Side-chain chemistry at an antibody interface with Imm1

The site considered here on Imm1, an immunity protein from Pseudonocardiaceae, mixes aromatic and aliphatic side chains with acidic, basic and neutral polar groups. An antibody Fv must therefore cover nonpolar surface while compensating the polar groups that it takes away from water.

The target sequence is: MTVGYVLDVAYRHGQPVTHLRTDADVDAFVDLLLDPDLDPRYRAATAYAVDERTDTEGLKHELLIGVNPATGRGAVRYTGDEGTWYIAGGDVDPVGAVVFPYFGVPAEFPADAEVPVDLVRRALRGLLAGCGARPEADGLVWVETD

The starting Fv is: VH: QVQLKESGPGLVAPSQSLSITCTVSGFELLFDFVNWVRQPPGKGLEWLGMILNNGQTLYNSALKSRLSISKDNSKSQVFLKMNSLHTDDTARYYCARNDDDYMAYWGQGTTLTVSS VL: DIQMTQSPASLSASVGETVTITCRASGNVDEYFAWYQQKQGKSPQLLVYYADRLADGVPSRFSGSGSGTQYSLKINSLQPEDFGSYYCQHGGWYLYTFGGGTKLEIK

This is the structural model for those sequences.
Amino acid sequence: MTVGYVLDVAYRHGQPVTHLRTDADVDAFVDLLLDPDLDPRYRAATAYAVDERTDTEGLKHELLIGVNPATGRGAVRYTGDEGTWYIAGGDVDPVGAVVFPYFGVPAEFPADAEVPVDLVRRALRGLLAGCGARPEADGLVWVETD
Amino acid sequence: QVQLKESGPGLVAPSQSLSITCTVSGFELLFDFVNWVRQPPGKGLEWLGMILNNGQTLYNSALKSRLSISKDNSKSQVFLKMNSLHTDDTARYYCARNDDDYMAYWGQGTTLTVSS
Amino acid sequence: DIQMTQSPASLSASVGETVTITCRASGNVDEYFAWYQQKQGKSPQLLVYYADRLADGVPSRFSGSGSGTQYSLKINSLQPEDFGSYYCQHGGWYLYTFGGGTKLEIK
């Protein structure tokens, strides 16, 4: 029983930090970002796994996610003490840009980083279950960024 | 309650560098943005740049080559550095927190005079 | 970068008059648009956000309007405390930009 760990998520201005405590909370949050009625500036988020009993000071990891409600696709980047990685998707963006609005500011990912949104959900769930370690789950192929 | 307070050197010689600190309270820098805005005497407001909660920075394109914004989340401080000062950089410098895309919370500002 | 053209640069009016200040953006800003009031010696204060919504505590004699590239701030029945400077600002996408300002003076 992993008591006390939550995901603290930043995705929009001036609001209380969003707390995701369960896999169901993760799925509801991703569904929120996919809602076409959500302000289009808010299509990316940063997430941190924190123990609610301790200070957030000194966090050493970050998960950046993005989603596109029109395509049902997204991207994932993990930064930890040892480096930065993204989830490699299938090939091919003939335009070459994988970008999601993070507070209305472009969050850019490598050209091969676009994945089905189900992998975004798995990455977030894995971050929570692993208490901030780089997520490990079926279909997650991590590539170190340079 | 949200508060921001700027502190800086007051008077600086041309060609030197400016460093101003914004100390914040009532919110966490890991989850919110801070802007820098200046106002020359008798003139309008000029947005200088911002630092996002994740450390990403955006700058006014006209000033980008001379500006650097950084922060220390644990000290609740945001830093503005500007190089190669000239007298046109004389202004009151503000930090301000976003509420959505709008600056609802402003510091009182600190005056910089660039004079030989 | 979006450029903002604010007019007039200065305006003299009497208490009780109605005044309008305008801003034109060089491109569509999709109502991500705000107005600020700055009294002499003070920090700017948010007056209107999202083009037409009043910030908390702002009197109903203020109103914002506009869409696309054209935005206006209207002040009905001007009061002595309304004199000062007014600035428009776009946001939402990319970089922020302020208009040049309007100095509203008592006649």

Numbering is sequential along each chain; antibody residues carry the label VH or VL, and unlabelled residues belong to the target. All structures and outcomes are computed, and none has been confirmed by experiment. Each variant is compared with the reference, the best design up to that point.

In the first variant, VH N53F with VL Y96R, predicted binding goes down sharply. VH Asn53 hydrogen bonds to Tyr102 in the reference, which a phenylalanine side chain cannot do, while VL Tyr96 has no consistent target contact. The variant cannot be placed reliably on the target, so the cause remains open.

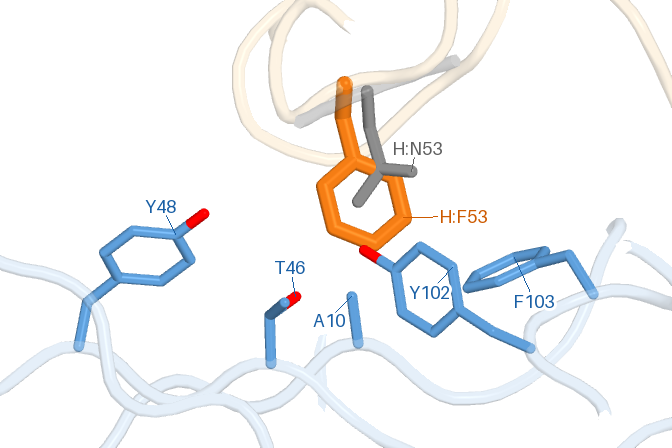
VH N53F is shown near Thr46, Tyr48 and Tyr102, with the old side chain gray, the new one orange and target residues blue. The close-ups each come from a single predicted structure, whose polar contacts are dashed; some don't hold up in repeat predictions, and the text doesn't count them.

Relative to the reference, VH F31Y with VH F33W makes the modelled interaction far weaker. VH Phe31 originally lies against Asp8, Ala10, Val17 and Tyr48, and VH Phe33 against His13 and Phe103. Either larger side chain might crowd its site, but no dependable complex emerges to show this.

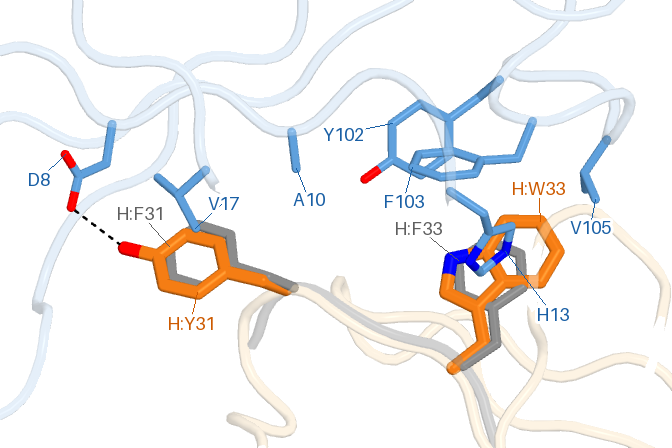
VH F31Y and VH F33W are shown with Asp8, His13, Val17 and Phe103.

In predicted binding, the variant carrying VH D100H and VH D101N is severely impaired. Both aspartates, in CDR-H3, form salt bridges with Arg41, and VH Asp100 also hydrogen bonds to His13 and Tyr42. Removing two negative charges beside an arginine is a plausible cause, although the new geometry is uncertain.

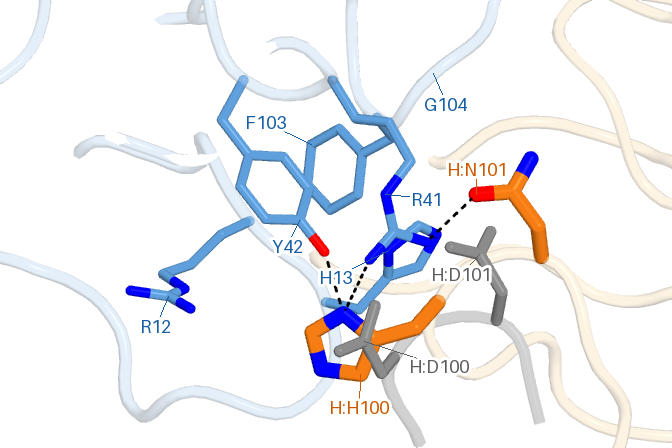
VH D100H and VH D101N are shown with His13, Arg41 and Tyr42.

With VH D100E and VL G92I, computed binding falls steeply. Glutamate keeps the charge that faces Arg41 but lengthens its reach, while isoleucine adds bulk where VL Gly92 only grazes Arg41, Phe103 and Gly104. Crowding is conceivable, but there is no trustworthy structure to check.

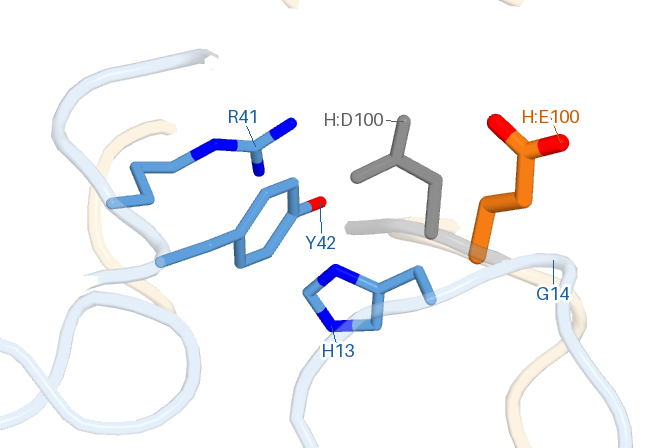
VH D100E is shown with His13, Arg41 and Tyr42.

Against the reference, VH F31Y with VH T57L makes the predicted interaction stronger, and both mutations are carried forward. VH Tyr31 preserves the ring's packing in CDR-H1 and adds a hydrogen bond to Asp8, although VH Asp100 loses its bond and packing with His13. VH position 57 makes no persistent contact before or after. The hydroxyl is thus the likelier contributor, though it is not tested alone, and suspicion for the earlier loss shifts to VH F33W.

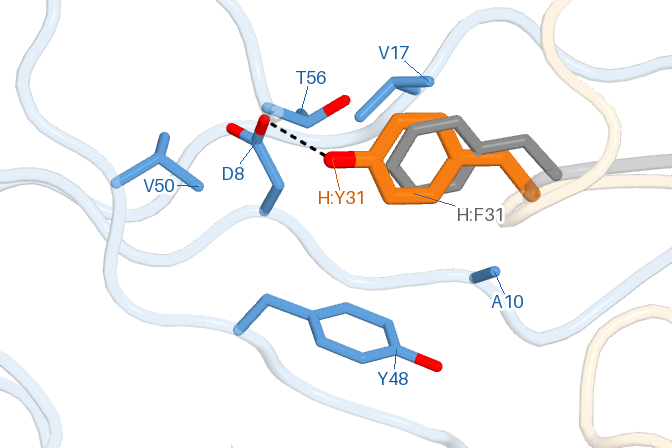
VH F31Y is shown with Asp8, Ala10, Val17 and Tyr48.

The VH L52S variant is impaired in modelled binding. This CDR-H2 leucine rests on Tyr102 and Val105, whereas the small, polar serine holds neither. VH Phe33 and VH Met50 take up contact with Val105, and VL Tyr50 with Arg41, but apparently without replacing the lost hydrophobic cover.

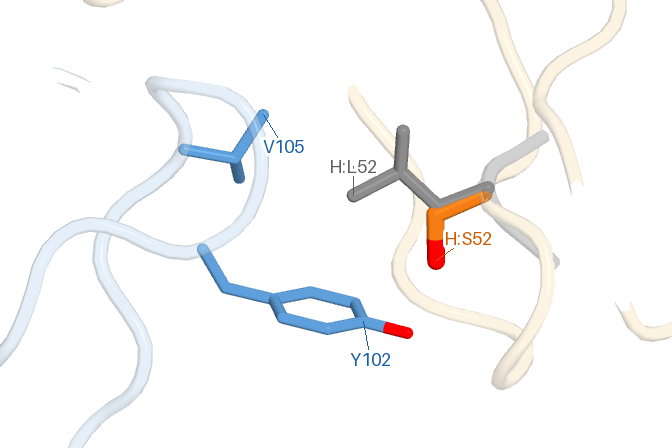
VH L52S is shown with Tyr102 and Val105.

For VH F33Y, predicted binding goes up, and this variant becomes the reference. The ring still lies against His13 and Phe103, and the residue now also hydrogen bonds to His13. Giving the imidazole a polar partner while preserving the packing probably explains the gain.

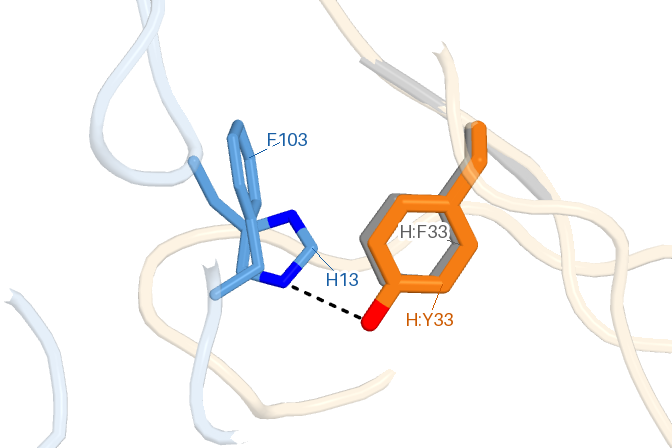
VH F33Y is shown with His13 and Phe103.

Compared with this reference, VH N53D with VL Y32L weakens the computed interaction. VH Asn53 bonds to Tyr102 and touches Phe103, but aspartate keeps neither contact. In CDR-L1, leucine gives up the hydrogen bond from VL Tyr32 to Asp39 and sits against Pro40, Arg41 and Pro101. The antibody also docks differently, which further obscures each mutation's share.

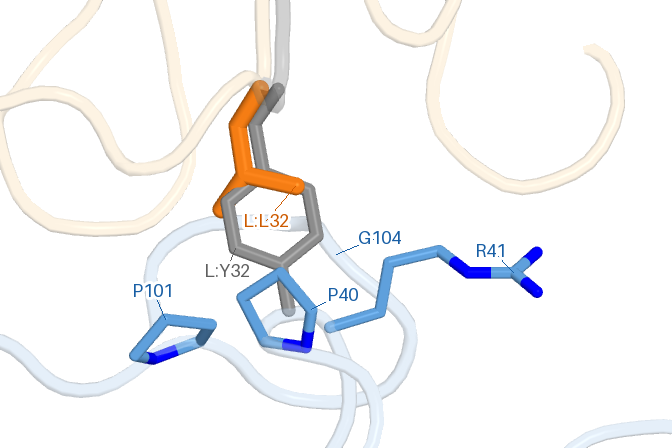
VL Y32L is shown with Pro40, Arg41 and Pro101, the old binder overlaid on the new pose.

Expected binding of the VH N53A and VL Y32N variant is greatly impaired. Alanine cannot supply the side-chain bond to Tyr102, and asparagine lacks the ring that meets Asp39 and Arg41. No credible arrangement is found, so either loss, or both, may be responsible.

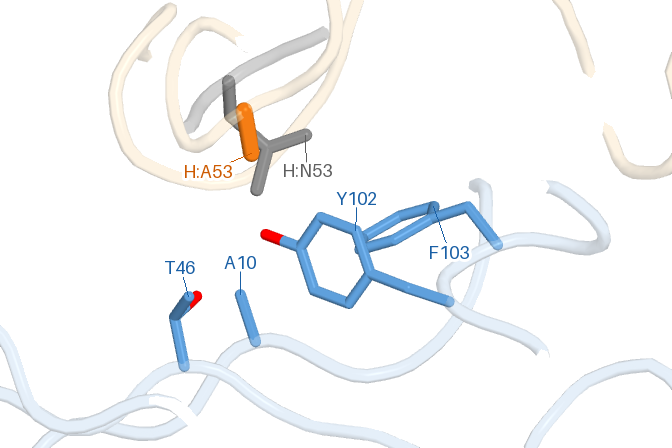
VH N53A is shown with Thr46, Tyr102 and Phe103.

With VH N54L, predicted binding drops a long way. The asparagine lies against Tyr102, whereas leucine is found at Asp8, Val17 and Tyr48, and VH Asp101 loses a hydrogen bond to Tyr42. Since that patch is where VH Tyr31 sits in the reference, the added hydrophobic group may draw the antibody out of register.

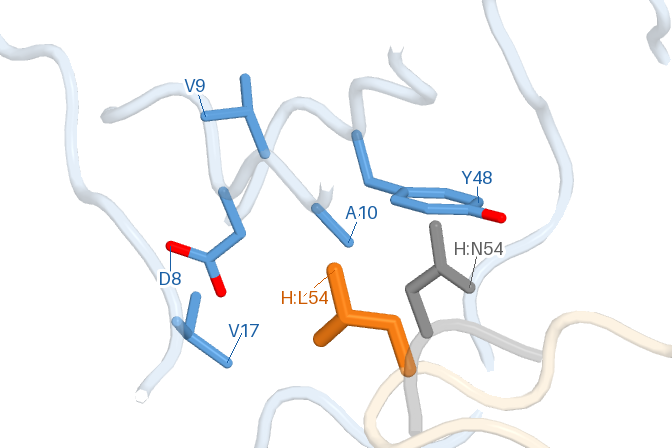
VH N54L is shown with Asp8, Val17 and Tyr48, the old binder overlaid on the new pose.

Relative to the reference, VH Y33P with VL W93F leaves the modelled interaction about as strong, and neither mutation is kept. Proline still meets His13 and Phe103, and phenylalanine still covers Pro40, Arg41 and Pro101. However, His13 loses its bonds to VH Tyr33 and VH Asp32, and VL Tyr94 leaves Val105 and Pro106. The contacts do not explain why this costs so little.

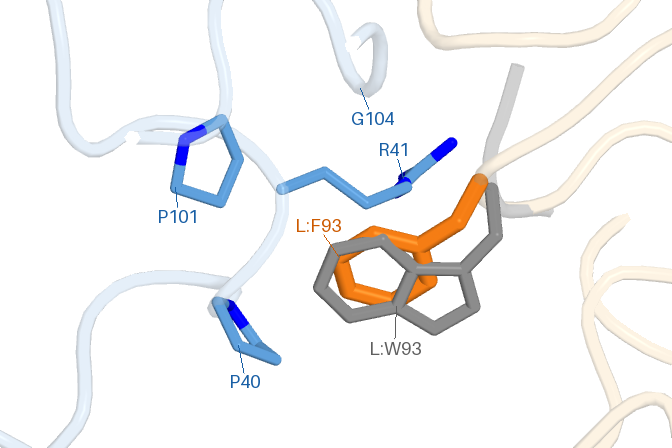
VL W93F is shown with Pro40, Arg41 and Pro101.

The variant combining VH L58A and VL Y94E has improved predicted binding and becomes the reference. Alanine surrenders the leucine's contact with Val105, while VL Glu94 in CDR-L3 retains packing with Val105 and Pro106 and gains a backbone-to-backbone hydrogen bond with Gly104. The loop may settle more favorably, even though VH Asp101 now approaches the like-charged Asp39. Neither mutation can be credited separately.

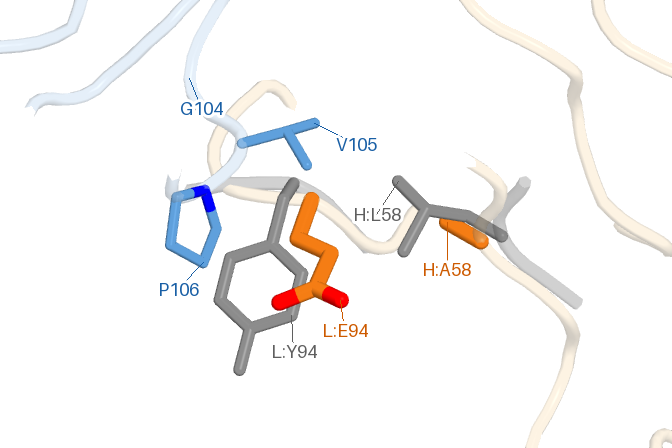
VL Y94E and VH L58A are shown with Gly104, Val105 and Pro106.

For VH L52F with VH D100R, computed binding goes down markedly. Phenylalanine may be too bulky for the leucine's place on Tyr102 and Val105. VH Asp100 now only brushes His13, but arginine would bring positive charge into a loop facing Arg41. Without a reliable complex, both explanations are conjecture.

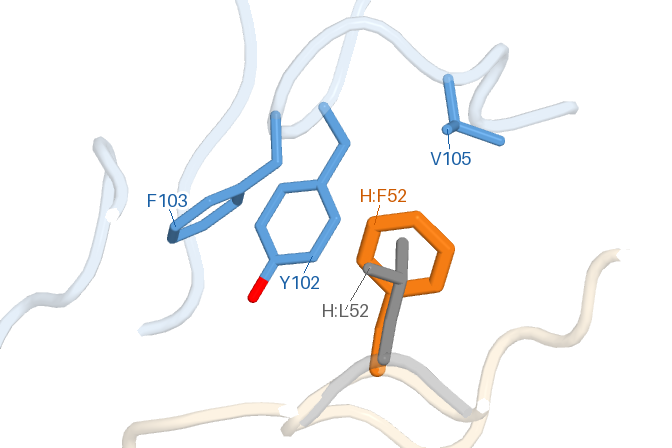
VH L52F is shown with Tyr102, Phe103 and Val105.

Against the reference, VL W93E makes the predicted interaction weaker. Tryptophan spans Pro40, Arg41, Pro101 and Gly104, whereas glutamate finds no lasting partner, even in the arginine. The VL Glu94 backbone bond and the packing of VL Tyr32 against Asp39 also disappear, suggesting that the ring supports its neighbors as well as covering the prolines.

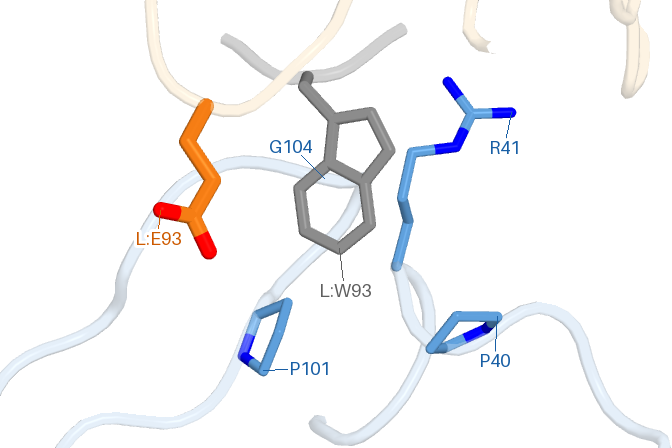
VL W93E is shown with Pro40, Arg41, Pro101 and Gly104.

In modelled binding, the VH L30Y and VH Y31N variant is heavily impaired. Both original residues lean on Tyr48, and VH Tyr31 also reaches Asp8, Ala10 and Val17. Asparagine is probably too short to span this patch, and the adjacent new ring may fit poorly, but the variant's placement is too uncertain to tell.

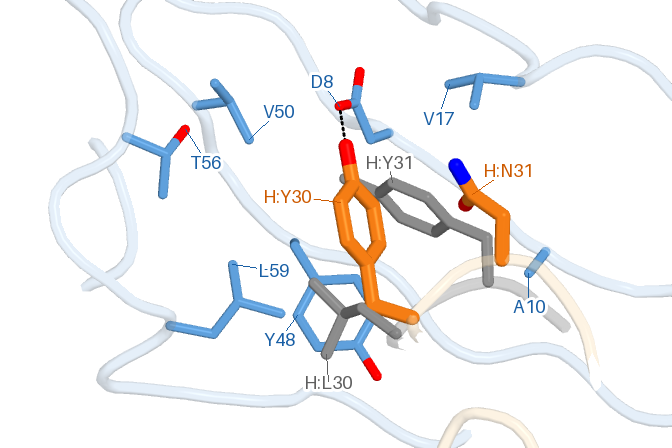
VH Y31N and VH L30Y are shown with Asp8, Val17 and Tyr48.

With VH Y33N and VH D100E, predicted binding rises, and both mutations are retained. VH Asn33 keeps the His13 bond and the packing with His13 and Phe103, while VH Glu100 exchanges a marginal His13 contact for a hydrogen bond to Gln15. VH Asn53 gains bonds to Thr46 and Tyr48 but loses packing with Tyr102 and Phe103, and VH Tyr31 leaves Ala10. A richer polar network may account for the joint gain. Tolerance of glutamate here also points tentatively to VL G92I as the earlier liability.

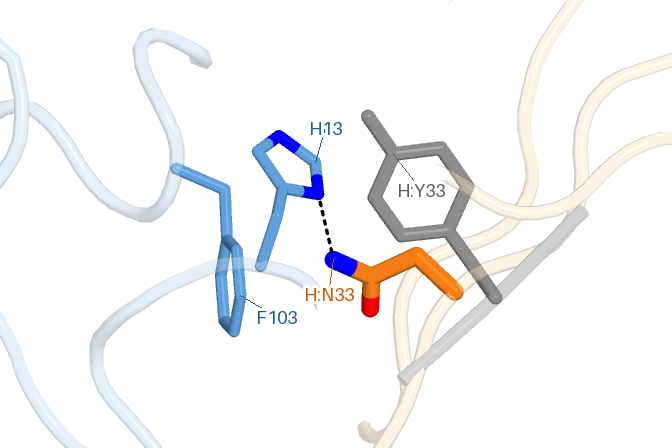
VH Y33N is shown with His13 and Phe103.

This last variant is the best overall, with a confidently modelled interface and predicted binding far better than at the start. It carries VH F31Y, F33N, T57L, L58A and D100E, together with VL Y94E.

Its sequence is: VH: QVQLKESGPGLVAPSQSLSITCTVSGFELLYDNVNWVRQPPGKGLEWLGMILNNGQLAYNSALKSRLSISKDNSKSQVFLKMNSLHTDDTARYYCARNDEDYMAYWGQGTTLTVSS VL: DIQMTQSPASLSASVGETVTITCRASGNVDEYFAWYQQKQGKSPQLLVYYADRLADGVPSRFSGSGSGTQYSLKINSLQPEDFGSYYCQHGGWELYTFGGGTKLEIK

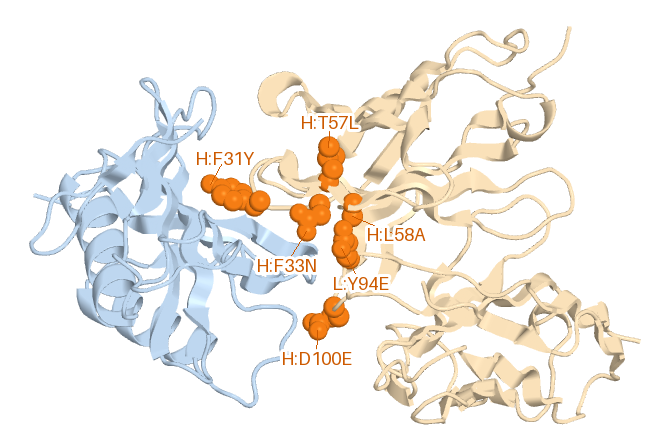
The final complex is shown with the target pale blue, the antibody pale orange and the side chains that differ from the start as orange spheres.

The predictions favor nonpolar cover bordered by well-placed hydrogen bonds. The cover comes from VH Tyr31 on Val17 and Tyr48, where it also bonds to Asp8, from VH Leu52 on Tyr102, Phe103 and Val105, and from an aromatic ring at VL position 93 over Pro40 and Pro101. Around these, the favored designs place asparagine or tyrosine at VH position 33 beside His13, keep VH Asn53 and VH Asn54 near Tyr102, and pair VL Tyr32 with Asp39. They also keep VH positions 100 and 101 acidic, near Gln15 and Arg41, and let the VL Glu94 backbone meet Gly104.

The clearest things to avoid, on these predictions, are serine at VH position 52, leucine at VH position 54 and glutamate at VL position 93. Less certainly, because the evidence comes from paired mutations, they also disfavor removing the CDR-H3 negative charges, replacing VH Asn53, or introducing tryptophan at VH position 33 or bulk at VL position 92.